# Nanobody substitutions at the surface of a bacterial carbon storage regulator

The target, a bacterial carbon storage regulator: MQNTDKIKVVTESGQSLEVLVTSISAEAIWVLIGEGPHSSKCKLEPTRNGLAYAGSIMGREIIYQRSVKNVREELAQKGQGGASHRWKR

The starting nanobody: QVQLQESGGGLVQAGGSLRLSCAASGSIFGIIEMGWYRQAPGKEREFVAGITSGDSTKYADSVKGRFTISRDNDTVYLQMNSLKPEDTAVYYCAALQVDVARGGAALLYWGQGTQVTVSS

Folding the sequences together gives this model.
């Protein structure tokens, strides 16, 4: 479930590319471009305004259109789990 | 399903020129960009030049003004002029494909590499 997460990034020309997320944090999103032995890792880092994550492939910028705030909120929700996990300690 | 066949590498004196070629074959529909990377011994593979299906070009700063990428159908060329010893590397052709049938999945293909050696 978690290891098959896919996201769409957009190139400068507006082309949408589906890539595989290999790790995610508010500070960096790592994606895999390609499959198997023909894959390449790409790091997406927050843009200066925090409204997106940016990286590059073949010398060109690719953009994941999610804000750092939204990513941080999503990670916090997953870390809390359901309400039942609060009492499990 | 995409094969990339490179040619044109070799030994050249500093200041000389070489022209690399990369022919794409197989299931080539959906290739949106082709280009070149290079890897020198002990270094990471680095981007050199790329060209899109719309003929937009991009170059690494270290090669701007000396290298020219061009395209003719399914073949991409890298004209390398004013070569320097630091250009010595294995040059890899790369192709980025978008697979519309798989939701726009990005696929990245690499050639086997061709050696370029620039002597003083």
């Amino acid at each position: 479930m978690q290891n098959t997460d896919k996201i769409k990034v957009v190139t400068e020309s507006g082309q949408s590319l589906e890539v595989l997320v290999t790790s995610i944090s508010a500070e960096a999103i790592w994606v895999l471009i390609g499959e198997g032995p023909h894959s390449s890792k790409c790091k997406l880092e927050p843009t200066r305004n925090g409204l997106a994550y940016a990286g590059s492939i073949m010398g060109r910028e690719i953009i994941y259109q999610r804000s750092v705030k939204n990513v941080r909120e999503e990670l916090a929700q997953k870390g809390q789990g359901g309400a039942s996990h609060r009492w499990k300690r | 399903q995409v094969q990339l066949q490179e040619s044109g590498g070799g030994l050249v004196q500093a200041g000389g020129s070489l022209r690399l070629s990369c022919a794409a074959s197989g299931s080539i529909f959906g290739i949106i960009e082709m280009g070149w990377y290079r890897q020198a011994p002990g270094k990471e593979r680095e981007f050199v030049a790329g060209i899109t299906s719309g003929d937009s070009t991009k170059y690494a700063d270290s090669v701007k003004g000396r290298f020219t990428i061009s395209r003719d159908n399914d073949t991409v060329y890298l004209q390398m002029n004013s070569l320097k010893p630091e250009d010595t590397a294995v040059y890899y052709c790369a192709a980025l494909q978008v697979d519309v049938a798989r939701g726009g999945a990005a696929l990245l293909y690499w050639g086997q590499g061709t050696q370029v050696t620039v002597s003083s």

At the start, the binder's CDR3 lies along target residues Gln15 to Glu18 and reaches target Ile33, Gly34, Glu35 and Ile57. Binder framework residues Tyr37 and Phe47 cover target Met58, while CDR1 and CDR2 meet target Arg60. Numbering is sequential along each chain rather than by an antibody scheme.

Every structure here, and every gain, loss or tie, is a computed estimate rather than a measurement. Each trial modifies the parent sequence, meaning the best design so far, and substitutions are always in the binder.

## Trial 1: Gly50→Lys + Val98→His + Ala105→Arg

Val98 rests on target Gln15 and Leu17, while Gly50 and Ala105 only graze target Arg60 and Glu18, respectively. The variant scores far below the parent sequence. No reliable pose emerges; two long cationic side chains may be hard to fit where small residues sat.

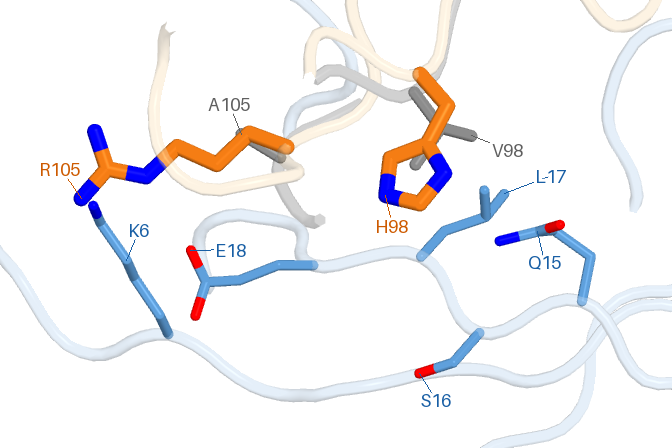
Ala105→Arg and Val98→His laid onto the parent's pose near target Gln15 to Glu18, with old side chains gray, new ones orange and target residues blue. Dashes in these pictures mark polar contacts in a single prediction; the description keeps to bonds found in a majority of the models.

## Trial 2: Ala94→Asp + Gly104→Arg

Ala94 sits at the edge of target Met58, and Gly104 makes a backbone hydrogen bond with target Glu18. The modelled interaction gets much weaker, with no dependable placement. Burying a carboxylate beside methionine could be costly, though the arginine may contribute.

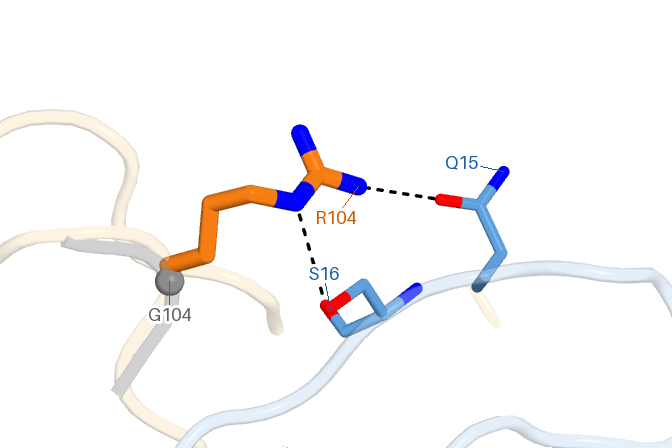
Gly104→Arg near target Gln15 and Ser16.

## Trial 3: Ala94→Tyr + Leu108→Ala

Ala94 brushes target Met58, and Leu108 leans on target Ile33. This pair scores far below the parent sequence and has no convincing pose. Tyrosine may crowd a small space while alanine gives up hydrophobic contact.

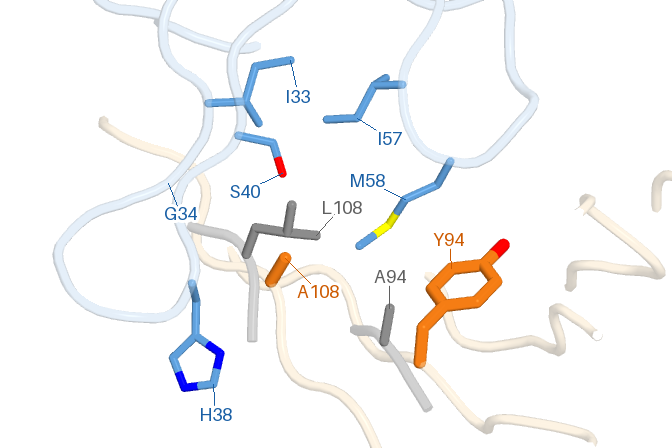
Leu108→Ala and Ala94→Tyr with target Ile33, Ile57 and Met58.

## Trial 4: Met34→Arg + Gly104→Asn

Met34 hardly reaches target Met58, and Gly104 meets target Glu18 through backbone alone. The modelled interaction gets stronger, and the variant becomes the parent sequence.

Asn104 keeps the Glu18 bond, lies against target Ser16 and hydrogen-bonds to its backbone. A short amide suits an exposed strand edge, making it the likelier contributor, since Arg34 stays peripheral. Binder Leu96, Gly103 and Trp110 also gain contacts, with target Met58, Lys8 and His38, respectively.

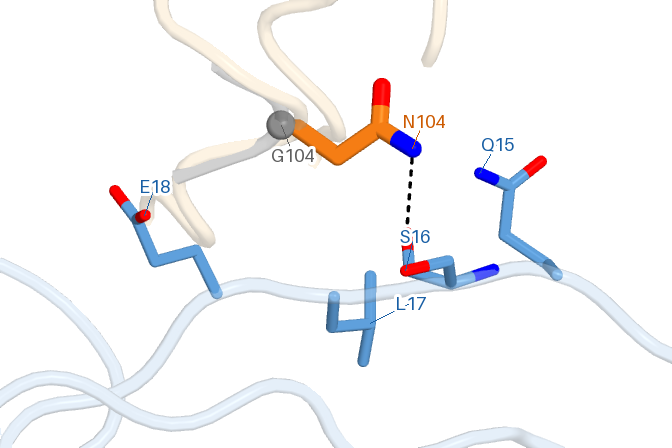
Gly104→Asn beside target Ser16 and Glu18.

## Trial 5: Thr52→Asn + Leu108→Met

Thr52 lies against target Arg60, and Leu108 now rests on target Ser40. The result scores above the parent sequence and replaces it.

Asn52 keeps the Arg60 contact. Met108 reaches target Ile57 and Met58, although binder Leu96 loses its hold on the latter. An unbranched, flexible side chain plausibly fits this hydrophobic patch better.

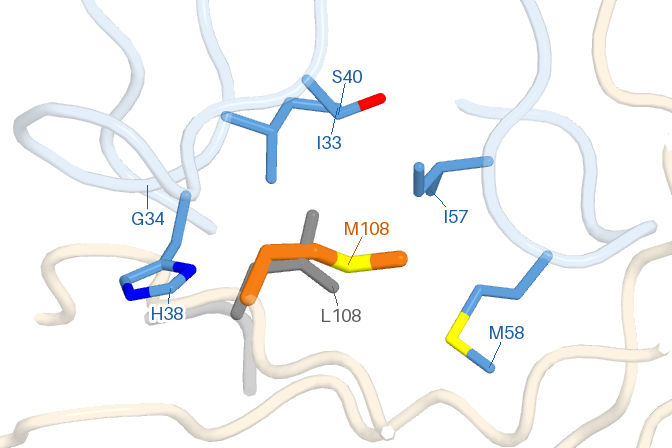
Leu108→Met among target Ser40, Ile57 and Met58.

## Trial 6: Ala94→Phe + Ala106→Arg

Ala94 borders target Met58, and the backbone of Ala106 hydrogen-bonds with target Glu18 and Gly34. The modelled interaction gets far weaker, and no pose is trustworthy. Position 94 may again be overfilled, and arginine seems ill suited to the largely hydrophobic surroundings of 106.

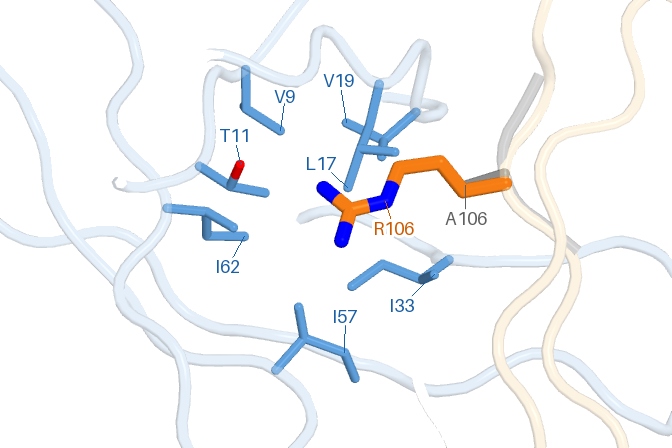
Ala106→Arg laid onto the parent's pose near target Leu17, Val19 and Ile33.

## Trial 7: Ile32→Ala + Val98→Ile + Ala106→Pro

Ile32 skims target Gln15 and Leu17, Val98 contacts target Gln15, and Ala106 makes its backbone bonds to target Glu18 and Gly34. Together the substitutions score above the parent sequence, and all are carried forward.

Ala32 makes no lasting contact, while Ile98 covers both Gln15 and Leu17. Pro106 gives up the backbone bonds and sits on target Ile33. Binder Leu107 and Met108 now engage target His38, and Ala94 closes on target Met58. Proline may stiffen CDR3 in a useful shape, though its contribution is not isolated.

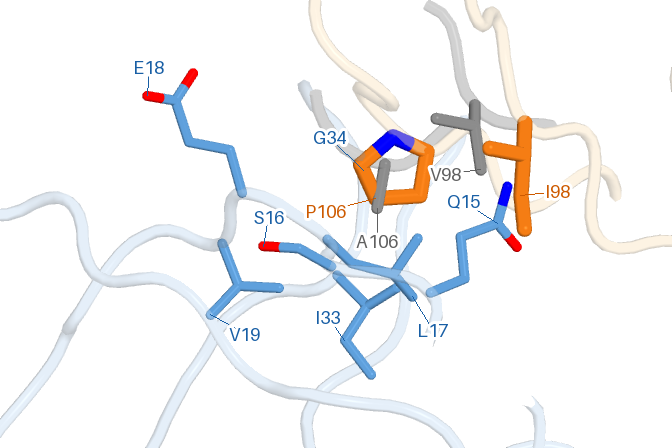
Ala106→Pro and Val98→Ile with target Gln15, Leu17 and Ile33.

## Trial 8: Arg34→Tyr + Tyr109→Gln

Arg34 is marginal to target Met58, whereas Tyr109 lies against target His38. The modelled interaction gets much weaker. Tyr34 remains marginal, Gln109 finds no stable partner, and binder Leu107 slips off target Glu35. Losing the ring beside the histidine is the likelier cause.

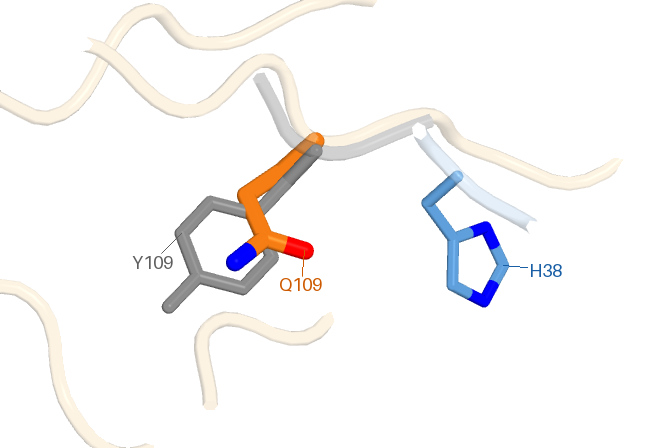
Tyr109→Gln beside target His38.

## Trial 9: Val100→Thr + Gly103→Leu + Tyr109→Ile

Val100 grazes target Gln15, Gly103 has no persistent contact, and Tyr109 touches target His38. The combination scores well below the parent sequence. Leu103 gains target Glu18, but Thr100 and Ile109 are disengaged, and binder Leu107 and Met108 lose His38 too. Hydrophobicity alone apparently cannot replace the tyrosine.

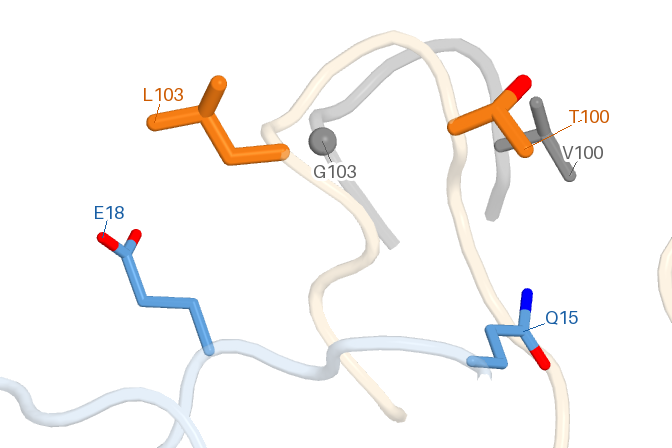
Gly103→Leu and Val100→Thr near target Glu18 and Gln15.

## Trial 10: Ser56→Thr + Leu107→Arg

Ser56 hydrogen-bonds to target Arg60 through both backbone and side chain, and Leu107 covers target Glu35 and His38. Here the modelled interaction gets weaker. Thr56 lets go of Arg60, and Arg107 forms no salt bridge with Glu35. A new one between binder Lys58 and target Glu12 evidently does not compensate.

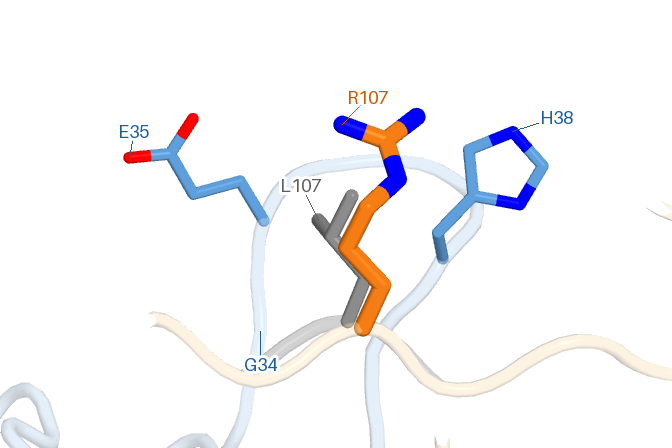
Leu107→Arg near target Gly34, Glu35 and His38.

## Trial 11: Gly35→Tyr + Leu96→Ile + Arg102→Ala

Gly35 and Leu96 lightly touch target Met58, with Leu96 also near target Ile33 and Ile57, and Arg102 forms a salt bridge with target Glu35. The variant scores far below the parent sequence and cannot be placed reliably. Crowding by tyrosine and loss of the charge pair are both plausible causes.

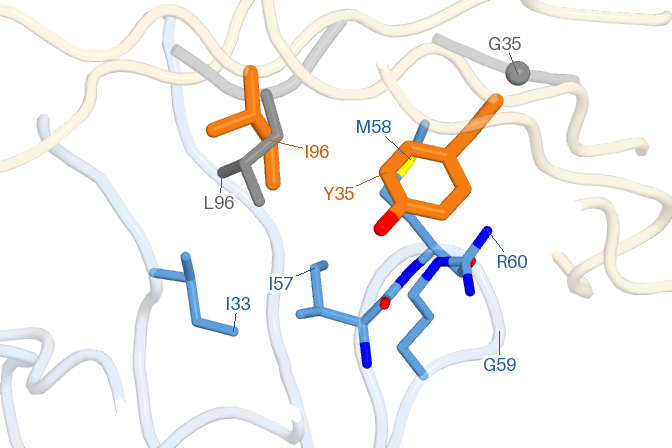
Leu96→Ile and Gly35→Tyr laid onto the parent's pose near target Ile33, Ile57 and Met58.

## Trial 12: Thr57→Pro + Met108→Leu

Thr57 just reaches target Arg60. Met108 makes backbone bonds with target His38 and Ser39 and nestles against target Ser39, Ser40, Ile57 and Met58. The modelled interaction gets much weaker.

Leu108 loses Ser39 and Ile57, consistent with methionine's reach mattering. Pro57 may also disturb CDR2, since neighbouring Ser56 loses a hydrogen bond to Arg60.

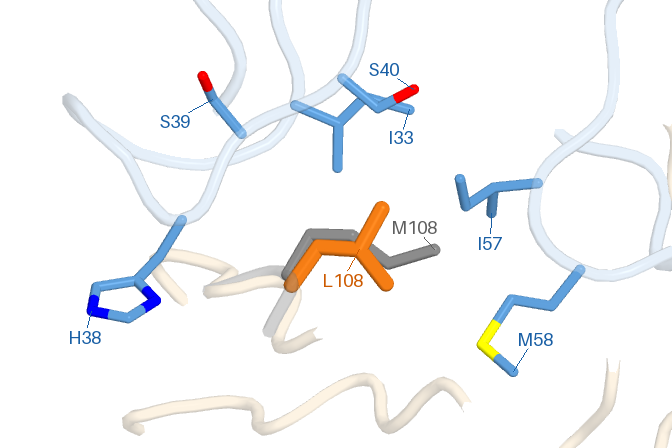
Met108→Leu among target His38, Ser39, Ile57 and Met58.

## Trial 13: Met108→Thr + Tyr109→Glu

Met108 spans target His38 to Ser40 and the Ile57–Met58 patch, while Tyr109 flanks target His38. The pair scores far below the parent sequence. Thr108 only brushes target Ile33, and Glu109 holds nothing steadily. Threonine is probably too short for the patch, and glutamate offers no ring.

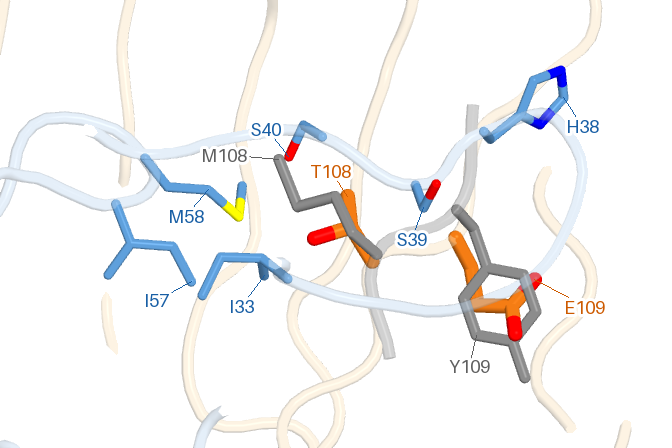
Met108→Thr and Tyr109→Glu with target His38, Ile57 and Met58.

## Trial 14: Ile98→His + Pro106→Gly

Ile98 lies over target Gln15 and Leu17, and Pro106 over target Ile33. With these changes the modelled interaction gets far weaker.

His98 keeps both contacts, and Gly106 restores the backbone bonds to target Glu18 and Gly34. However, binder Leu107 loses target His38, and Met108 its bond to target Ser39. Loop shape may matter more than those recovered bonds.

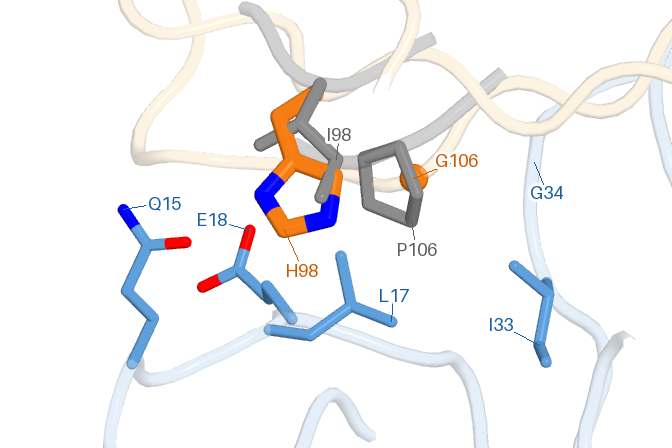
Pro106→Gly and Ile98→His with target Gln15, Leu17, Glu18 and Ile33.

## Trial 15: Asn104→Ala + Tyr109→Leu

Asn104 hydrogen-bonds to the backbone of target Ser16, and Tyr109 contacts target His38. This variant scores far below the parent sequence. Ala104 touches target Leu17 and bonds to the backbone of target Glu18, but lacks the amide for Ser16. Leu109 and binder Leu107 both lose His38, so either substitution could be responsible.

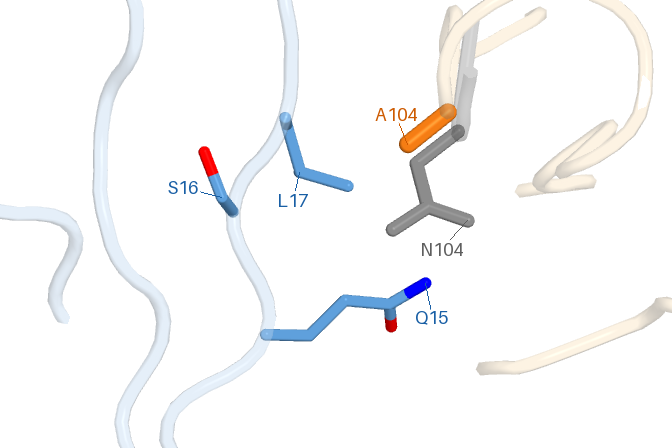
Asn104→Ala beside target Gln15, Ser16 and Leu17.

## Trial 16: Arg34→Asp + Thr57→Trp + Ile98→His

Arg34 and Thr57 are on the fringes of target Met58 and Arg60, respectively, and Ile98 covers target Gln15 and Leu17. The modelled interaction gets weaker. His98 adds a hydrogen bond to Gln15, but Trp57 finds no partner, and binder Ser56 and Lys58 each lose a contact with Arg60. A disturbed CDR2 may outweigh the new bond.

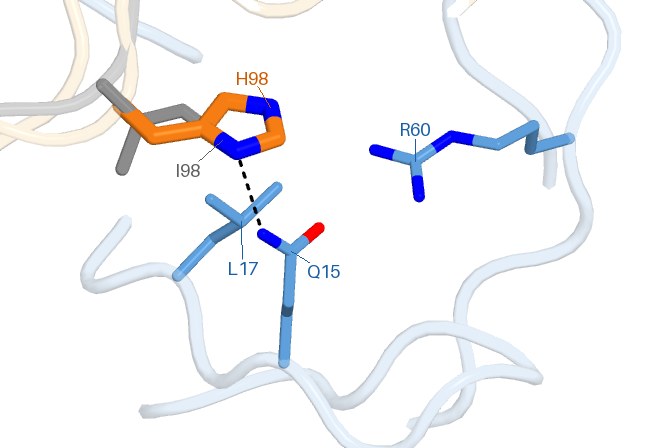
Ile98→His with target Gln15, Leu17 and Arg60.

## Trial 17: Gly103→Leu + Asn104→Tyr + Leu107→Ser

Gly103 has no steady partner, Asn104 bonds to target Ser16, and Leu107 rests on target Glu35 and His38. The variant scores far below the parent sequence. Leu103 scarcely meets target Glu18, Tyr104 lies on Ser16 without the hydrogen bond, and Ser107 leaves Glu35 and His38 largely uncovered. Those last two losses probably account for the drop.

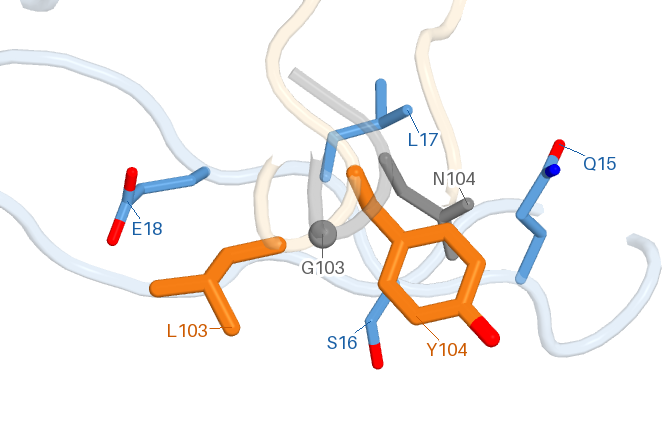
Asn104→Tyr and Gly103→Leu along target Gln15 to Glu18.

## Trial 18: Glu33→Gln + Ile98→Val

Glu33 touches target Met58 and forms a salt bridge with target Arg60, and Ile98 contacts target Gln15 and Leu17. The modelled interaction is essentially unchanged, and the parent sequence stays. Gln33 keeps only Met58, while Val98 keeps both partners. Unless the effects cancel, neither the salt bridge nor isoleucine's extra carbon contributes much.

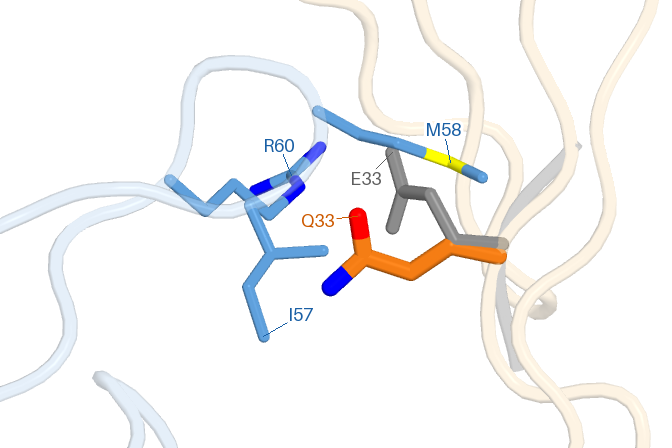
Glu33→Gln near target Met58 and Arg60.

## The final design and what the target wants

The best design comes from trial 7 and carries Ile32→Ala + Met34→Arg + Thr52→Asn + Val98→Ile + Gly104→Asn + Ala106→Pro + Leu108→Met. It scores far above the starting nanobody, with a confidently predicted interface.

The final sequence: QVQLQESGGGLVQAGGSLRLSCAASGSIFGIAERGWYRQAPGKEREFVAGINSGDSTKYADSVKGRFTISRDNDTVYLQMNSLKPEDTAVYYCAALQIDVARGNAPLMYWGQGTQVTVSS

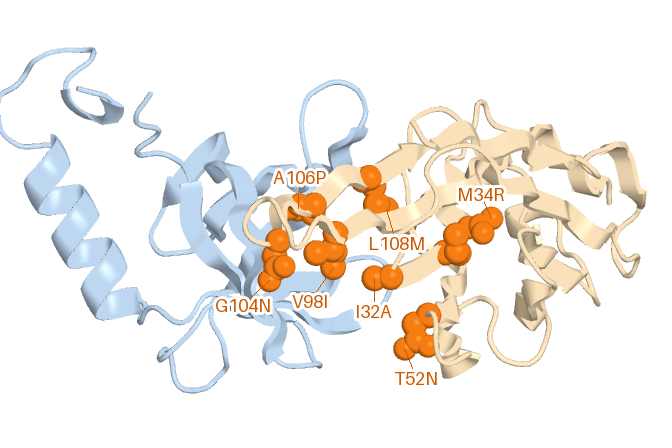
The whole final complex, with the target pale blue, the binder pale orange and side chains that differ from the start as orange spheres.

Because substitutions always came in groups, preferences at single positions are inferences. The predictions favor a CDR3 with proline at 106 on target Ile33, leucine at 107 over target Glu35 and His38, methionine at 108 reaching target Ile57 and Met58, and tyrosine at 109 against target His38. Along the target's Gln15–Glu18 strand, they favor asparagine at binder position 104 and isoleucine or valine at 98.

Binder Tyr37 and Phe47 remain over target Met58, Ser56 bonds to target Arg60, and Arg102 pairs with target Glu35, whereas the charge on binder Glu33 appears dispensable. The predictions argue against bulk or charge at binder position 94, probably also against large residues replacing Gly35 or Gly50, and against changes that loosen CDR2 from target Arg60 or pull CDR3 away from target His38.